User: The target is the sulfur carrier protein ThiS from Gammaproteobacteria: MNILVNGLEVSVSGSRLGSILEELGYVNRVLVTAVNGDFVSVQKRDEFEIKSADKIEVLVPMQGG

The starting antibody Fv, numbered sequentially along each chain, is: VH: QVQLQESGPGLVKPSQTLSLTCSFSGFSLSNPDLLVGWIRQPSGKGLEWLAYIDHDDETSYNPSLKSRLTISKDTSKNQVSLKITSVTAADTAVYFCARFRDAAFDYWGQGTLVTVSS VL: DIQMTQSTSSLSASVGDRVTITCRASQRISKVVAWYQQKPGKAVKLLIYYASYLHSGVPSRFSGSGSGTDYTLTISSLQQEDFATYFCQQAQNGVATFGQGTKLEIK

Here is the predicted structure of the unmutated complex.
């Protein structure tokens, strides 16, 4: 399915936020995530369903600008 | 129960290295979802973030202080340490350690005062 | 470099008042904004994270809002124990930056 991650269109095979983040290489690091403007805690990512055209925001606090 | 506690020397002479230890319980830095960091506050002033460290020993430092800061950890002891080299009176402050999870520092220690004086 | 400005350094209010404290970012930021309470001799407490989410155990009279550059903390009915200094903080782009703090004095 096609989704937006940080404003960029990407194609992913997973459907849960947690598995999509792994597919995109966001593993073993602290993340701040939101879907369509709503915060999703680390504990809820594996159960959170993602639909086509959803907007995912991912921030990595350890990663500088 | 998440708890953090700072320990330090109380008094340090100028030009020396300041060493601080954060001991914590109720969580482990083996958890990849957590950071531990250091924040300081000079008397009557605001909060200044210094550094944080993750489970994999990746670090981030306040850019204005980076050349003088070293953060490290001992996961098996539940400890995080901070060193500040070449201290001056401007480094006199209360030093806090805190846990970072998701979007904020959710648990803080009580703080330890460090005074830099001759 | 993102700066967080709390233009009000102190304010006074009475028990029962509605109090609003503001924080302005130097540029548009994502909503990774937190609010903290500091009392003399006590550990700093997290109140609000991600601009509007209440931290566990925080009284419901505290709320947060904002987006872009402007963020607020609101206390809907001020209590005597709310005498403290309040800090905003952003954690975007690998750097944490705090506002200067707003001291709330109870009349």
């Amino acid at each position: 399915m096609n989704i937006l991650v940080n404003g960029l269109e990407v194609s992913v095979s997973g459907s849960r936020l947690g598995s999509i983040l792994e597919e995109l290489g966001y593993v073993n690091r602290v993340l701040v995530t939101a879907v369509n403007g709503d915060f999703v805690s680390v504990q809820k990512r594996d159960e959170f369903e993602i639909k086509s055209a959803d907007k995912i925001e991912v921030l990595v606090p350890m990663q500088g600008g | 129960q998440v708890q953090l506690q700072e320990s330090g020397p109380g008094l340090v002479k100028p030009s020396q290295t300041l060493s601080l230890t954060c001991s914590f319980s109720g969580f482990s830095l083996s958890n990849p979802d957590l950071l531990v960091g250091w924040i300081r506050q000079p008397s009557g002033k605001g909060l200044e973030w210094l550094a944080y460290i993750d489970h994999d020993d990746e670090t981030s430092y306040n850019p204005s202080l980076k050349s003088r800061l070293t953060i490290s950890k001992d996961t098996s002891k539940n400890q995080v340490s901070l060193k500040i080299t070449s201290v001056t009176a401007a480094d006199t402050a209360v030093y806090f350690c805190a846990r970072f999870r998701d979007a904020a520092f959710d648990y803080w220690g009580q703080g330890t005062l460090v005074t830099v004086s001759s | 470099d993102i700066q967080m400005t709390q233009s009000t350094s102190s304010l006074s209010a009475s028990v029962g008042d509605r109090v609003t404290i503001t924080c302005r970012a130097s540029q548009r930021i994502s909503k990774v904004v937190a609010w903290y309470q500091q009392k003399p001799g006590k550990a700093v407490k997290l109140l609000i994270y991600y601009a509007s989410y209440l931290h566990s155990g925080v009284p419901s009279r505290f709320s947060g809002s904002g987006s872009g550059t402007d963020y607020t903390l609101t206390i809907s009915s001020l209590q005597q124990e709310d005498f403290a200094t309040y800090f905003c903080q952003q954690a975007q782009n690998g750097v944490a930056t705090f506002g200067q703090g707003t001291k709330l004095e109870i009349k």

All structures and shifts in binding here come from prediction, not experiment.

What does VL Gly94Tyr do?

Advisor: It is predicted to be strongly deleterious. In CDR-L3, Gly94 forms a backbone hydrogen bond with target Pro61. With tyrosine, the complex cannot be modelled reliably, so the cause is unclear.

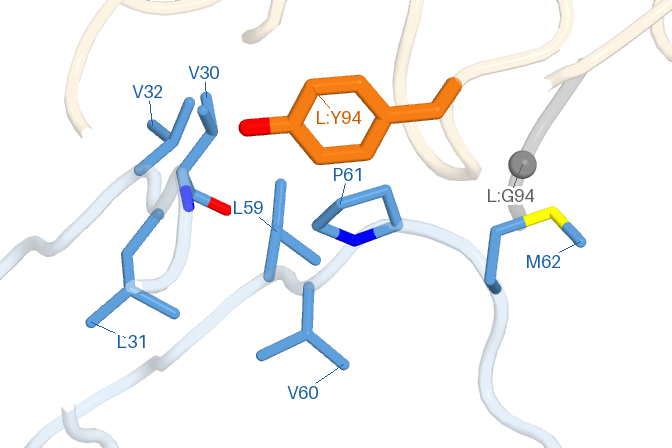
VL Gly94Tyr near target Pro61 and Met62, with the old side chain gray, the new one orange and target residues blue. Throughout, dashed lines are the polar contacts of just the one model drawn; the description keeps to bonds found in a majority of the models.

User: What about VH Pro32Leu, Asp33Tyr and Tyr52Met?

Advisor: Predicted affinity falls far below that of the start. The original residues touch target Asn28, Val42 and the Pro61–Met62 pair, respectively. No dependable binding mode emerges, and no single edit can be blamed.

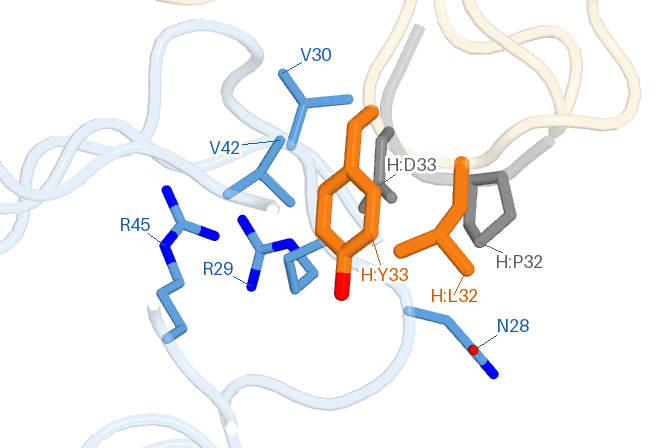
VH Asp33Tyr and Pro32Leu near target Asn28 and Val42.

User: And VH Leu35Gly and Tyr52Met with VL Ser30Asp?

Advisor: This step is far inferior by the score, so the start remains the running best. VH Leu35 lies against target Val30 and Met62, VH Tyr52 meets Pro61 and Met62, and VL Ser30 grazes Leu59. Glycine may sacrifice hydrophobic packing, but the new arrangement is too uncertain to tell.

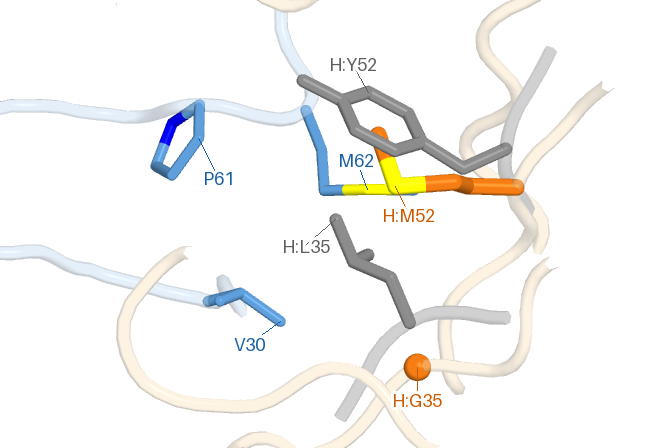
VH Tyr52Met and Leu35Gly near target Val30, Pro61 and Met62.

User: How do VH Tyr52Val and Glu58Asp fare?

Advisor: They are predicted to boost binding, and both carry forward. In CDR-H2, Val52 gives up the hydrogen bond to target Pro61 but stays against Met62. Glu58 only brushes that methionine, whereas Asp58 forms a salt bridge with target Arg29.

Target Met62 also leaves VH Leu35 for Trp49 and Phe100, and its backbone bonds to VH Ser60. Extra room, the charge pair or both could explain the gain.

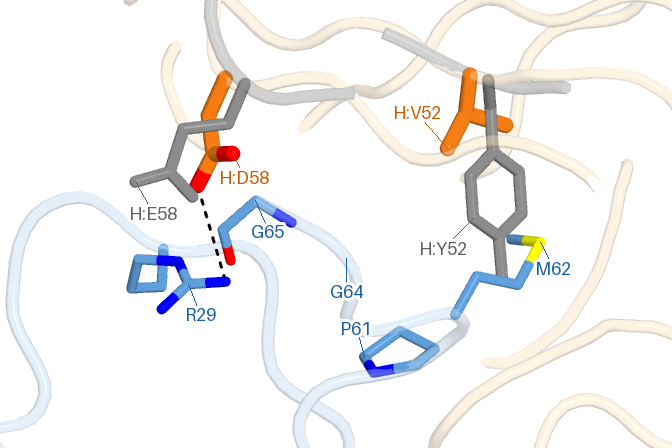
VH Tyr52Val and Glu58Asp near target Arg29 and Met62.

User: What happens on adding VH Leu34Val, VH Ala104Gly and VL Gly94Tyr?

Advisor: Predicted affinity rises, making this the running best. VL Gly94 by now only skims target Met62 and Gln63, while Tyr94 rests on Gln63 and Gly64. VH position 34 still grazes target Val30, and VH 104 has no stable contact either way. The tyrosine that is harmful in the starting design is thus accommodated here, perhaps because of the earlier or accompanying edits.

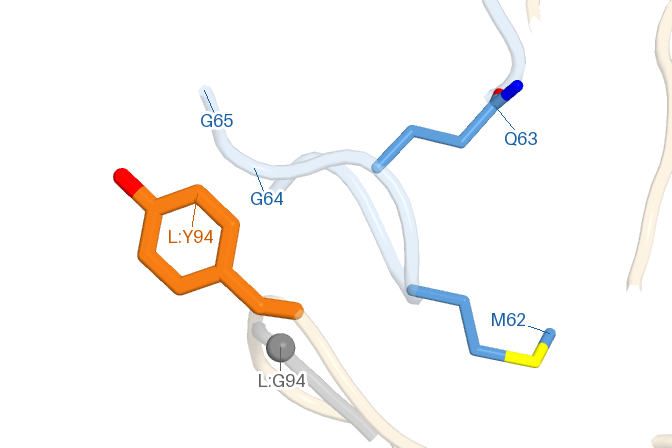
VL Gly94Tyr near target Gln63 and Gly64.

User: What does VL Asn93Gly change?

Advisor: It is predicted to be neutral and is not kept. Backbone hydrogen bonds to target Met62 and Gln63 persist, joined by one to Gly64, which suggests that the side chain matters little.

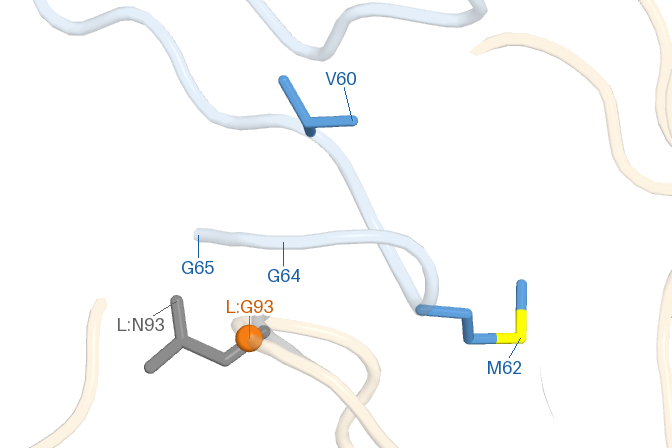
VL Asn93Gly near target Met62 and Gly64.

User: And VH Pro32Ser?

Advisor: Predicted affinity is essentially unchanged, so proline stays. Either residue at this CDR-H1 position sits against target Asn28.

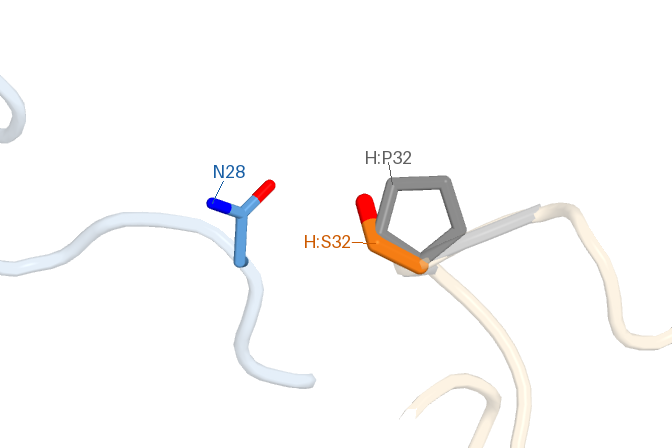
VH Pro32Ser beside target Asn28.

User: What comes of VH Arg101Thr?

Advisor: The design is predicted to bind more tightly and becomes the running best. In CDR-H3, arginine only brushes target Val42 and Gln43, and threonine only Val30, so the benefit may be indirect. VH Leu35 gains contact with target Gln63, and VL Lys31 bonds to the Gly37 backbone, while VH Asp102 and Ala103 lose their packing against target Ser41 and Val32.

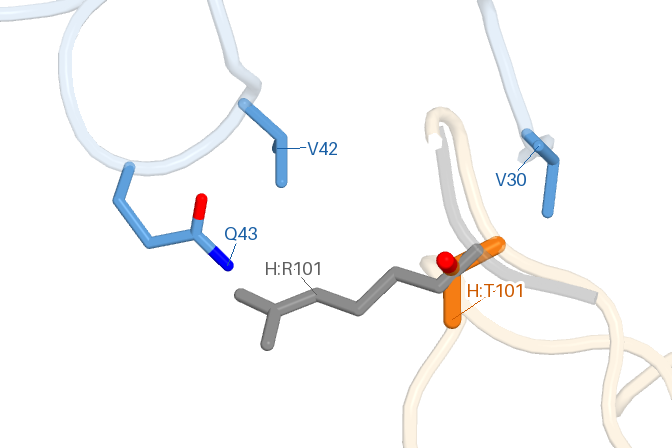
VH Arg101Thr near target Val30, Val42 and Gln43.

User: How about VH Pro32Ala, Asp54Asn and Asp102Gly?

Advisor: Together they are predicted to diminish binding and are dropped. Ala32 still meets target Asn28, but Asn54 loses the hydrogen bond to Gln63. Gly102 forfeits a salt bridge with target Arg45, a hydrogen bond to the Val42 backbone, and packing against Phe39 and Val42. Losses at either site could be responsible.

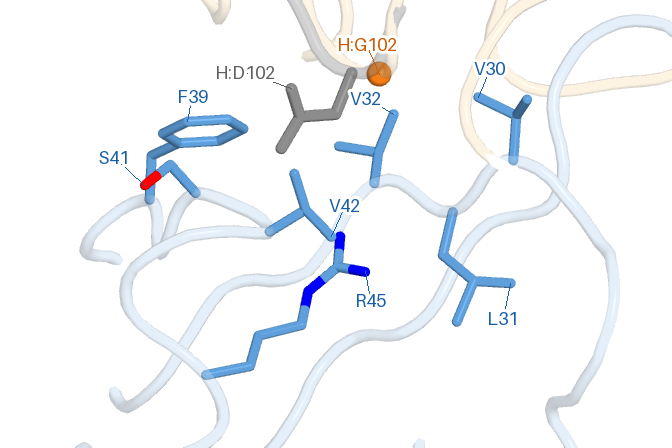
VH Asp102Gly near target Phe39, Val42 and Arg45.

User: What about VH Val52Phe?

Advisor: It is inferior by the score, so valine stays. Phenylalanine still touches target Met62, but that residue loses VH Trp49 and the Ser60 hydrogen bond, meeting VH Leu35, VH Asp54 and VL Tyr94 instead. The ring may push the methionine out of a better seat.

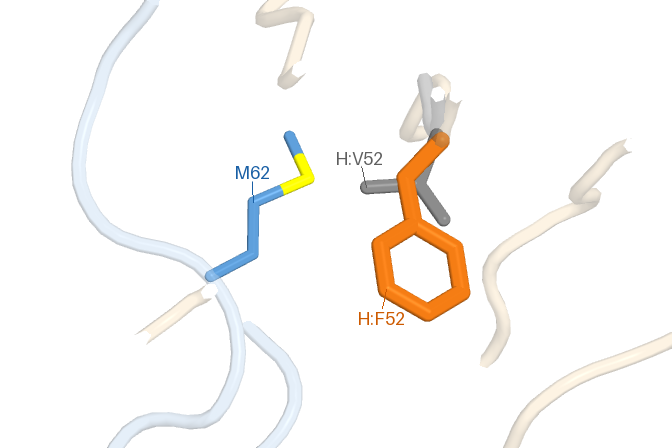
VH Val52Phe beside target Met62.

User: And VH Val34Met with Asp102Trp?

Advisor: Predicted affinity falls sharply, and neither is kept. Met34, like valine, hardly reaches target Val30. Trp102 covers target Phe39, Ser41 and Val42 but lacks aspartate's salt bridge and hydrogen bond. Bulk seems a poor substitute for those bonds, though Met34 may contribute.

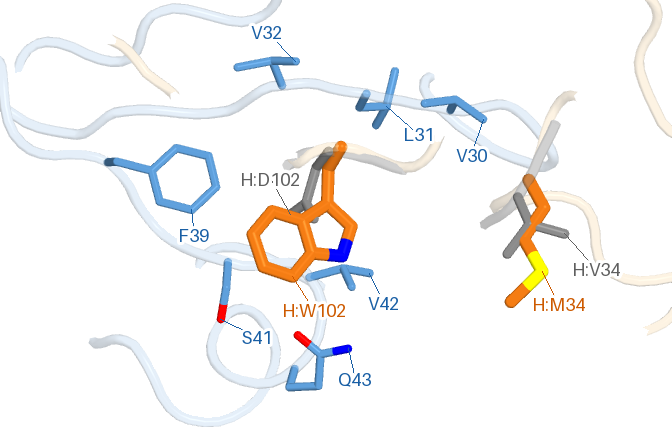
VH Asp102Trp and Val34Met near target Val30, Phe39 and Val42.

User: What do VH Val52Tyr and His55Trp do?

Advisor: This variant is predicted to bind more weakly, leaving the running best in place. Tyr52 regains its bond to the target Pro61 backbone, and Trp55 keeps histidine's contact with Asn28 while bonding to its backbone. VH Leu35, however, loses target Gln63. Fitting the larger rings may cost more than the added bonds repay.

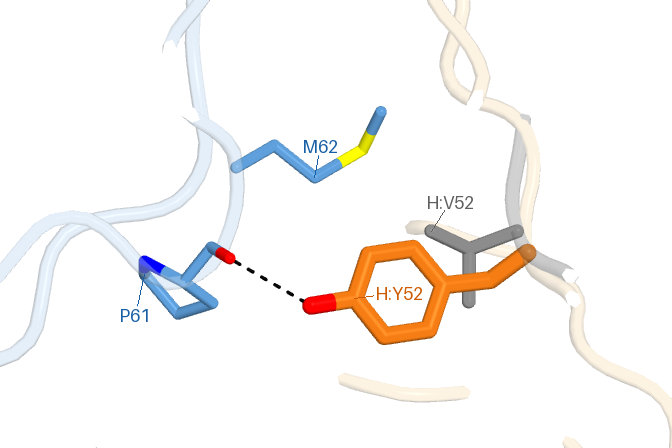
VH Val52Tyr near target Pro61 and Met62.

User: How does VL Tyr53Pro fare?

Advisor: It is about level by the score and is not adopted. This CDR-L2 tyrosine lies against target Phe39 and bonds to its backbone, whereas proline scarcely touches it. The contacts do not explain why so little changes.

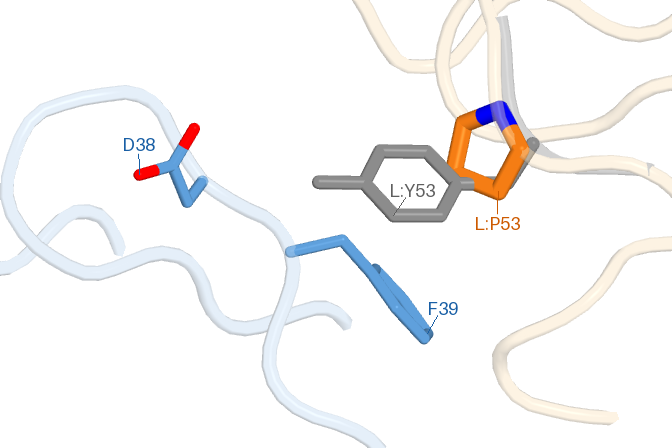
VL Tyr53Pro near target Asp38 and Phe39.

User: What about VH Asp102Ala?

Advisor: The edit is predicted to be deleterious, so aspartate stays. Alanine touches target Val32 and Phe39 but loses the bonds to Arg45 and the Val42 backbone. This step isolates the position, supporting the inference that those polar contacts matter.

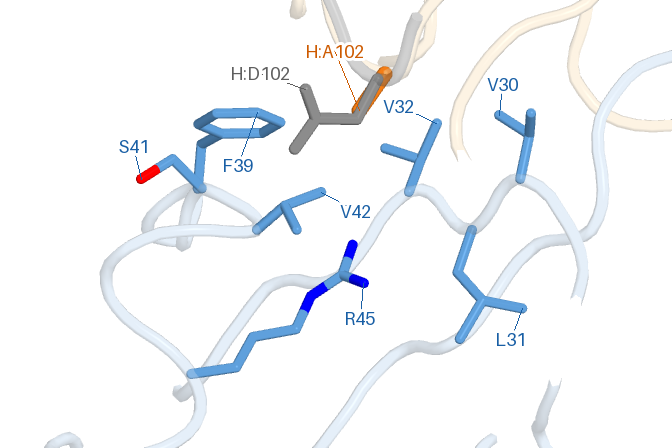
VH Asp102Ala near target Val32, Phe39, Val42 and Arg45.

User: And VH Asp58Pro with VL Ser30Arg?

Advisor: Predicted affinity holds roughly steady, and the running best stands. Pro58 trades the salt bridge with target Arg29 for a backbone hydrogen bond to Gln63, while VL Arg30 meets target Leu59 more fully than serine does. VH Asp54 and Asp56 now pair with Arg29, which may compensate.

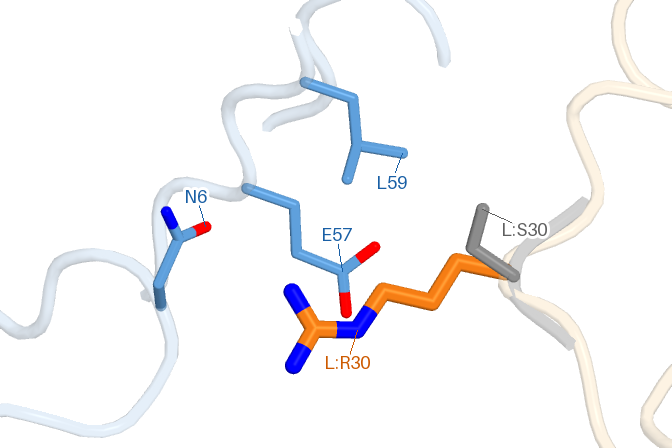
VL Ser30Arg near target Glu57 and Leu59.

User: Which design is best overall?

Advisor: The one carrying VH Leu34Val, Tyr52Val, Glu58Asp, Arg101Thr and Ala104Gly, plus VL Gly94Tyr. It is far superior to the start by the score, and its interface is modelled with confidence.

Its sequence is: VH: QVQLQESGPGLVKPSQTLSLTCSFSGFSLSNPDVLVGWIRQPSGKGLEWLAVIDHDDDTSYNPSLKSRLTISKDTSKNQVSLKITSVTAADTAVYFCARFTDAGFDYWGQGTLVTVSS VL: DIQMTQSTSSLSASVGDRVTITCRASQRISKVVAWYQQKPGKAVKLLIYYASYLHSGVPSRFSGSGSGTDYTLTISSLQQEDFATYFCQQAQNYVATFGQGTKLEIK

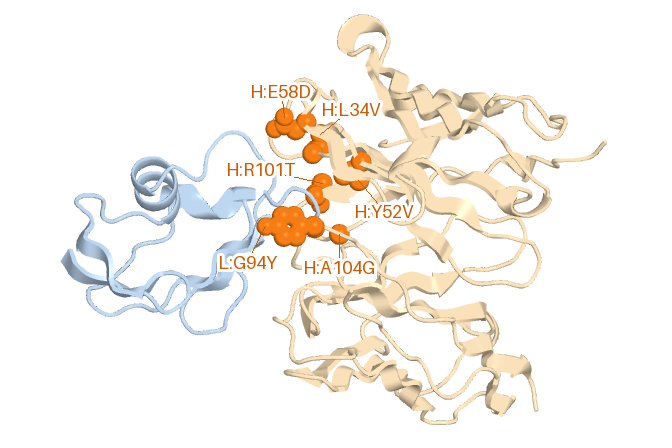
The final complex, with the target pale blue, the binder pale orange and side chains that differ from the start as orange spheres.

User: What does this target want from a binder?

Advisor: The predictions favor aspartate at VH 102, pairing with target Arg45 and the Val42 backbone. They also favor a hydrophobic seat for target Met62, with a compact valine at VH 52 alongside VH Trp49, Phe100 and Phe105. An acidic CDR-H2 partner for target Arg29 appears useful, though its position can vary.

VL Tyr49 and Tyr50 cover target Phe39, and threonine is preferred over arginine at VH 101. VL Tyr94 can lie along the target's terminal glycines, but only in a suitable background. VH 32, VL 53 and VL 93 tolerate the single edits tried. The predictions argue most consistently against replacing VH Asp102 or putting an aromatic ring at VH 52.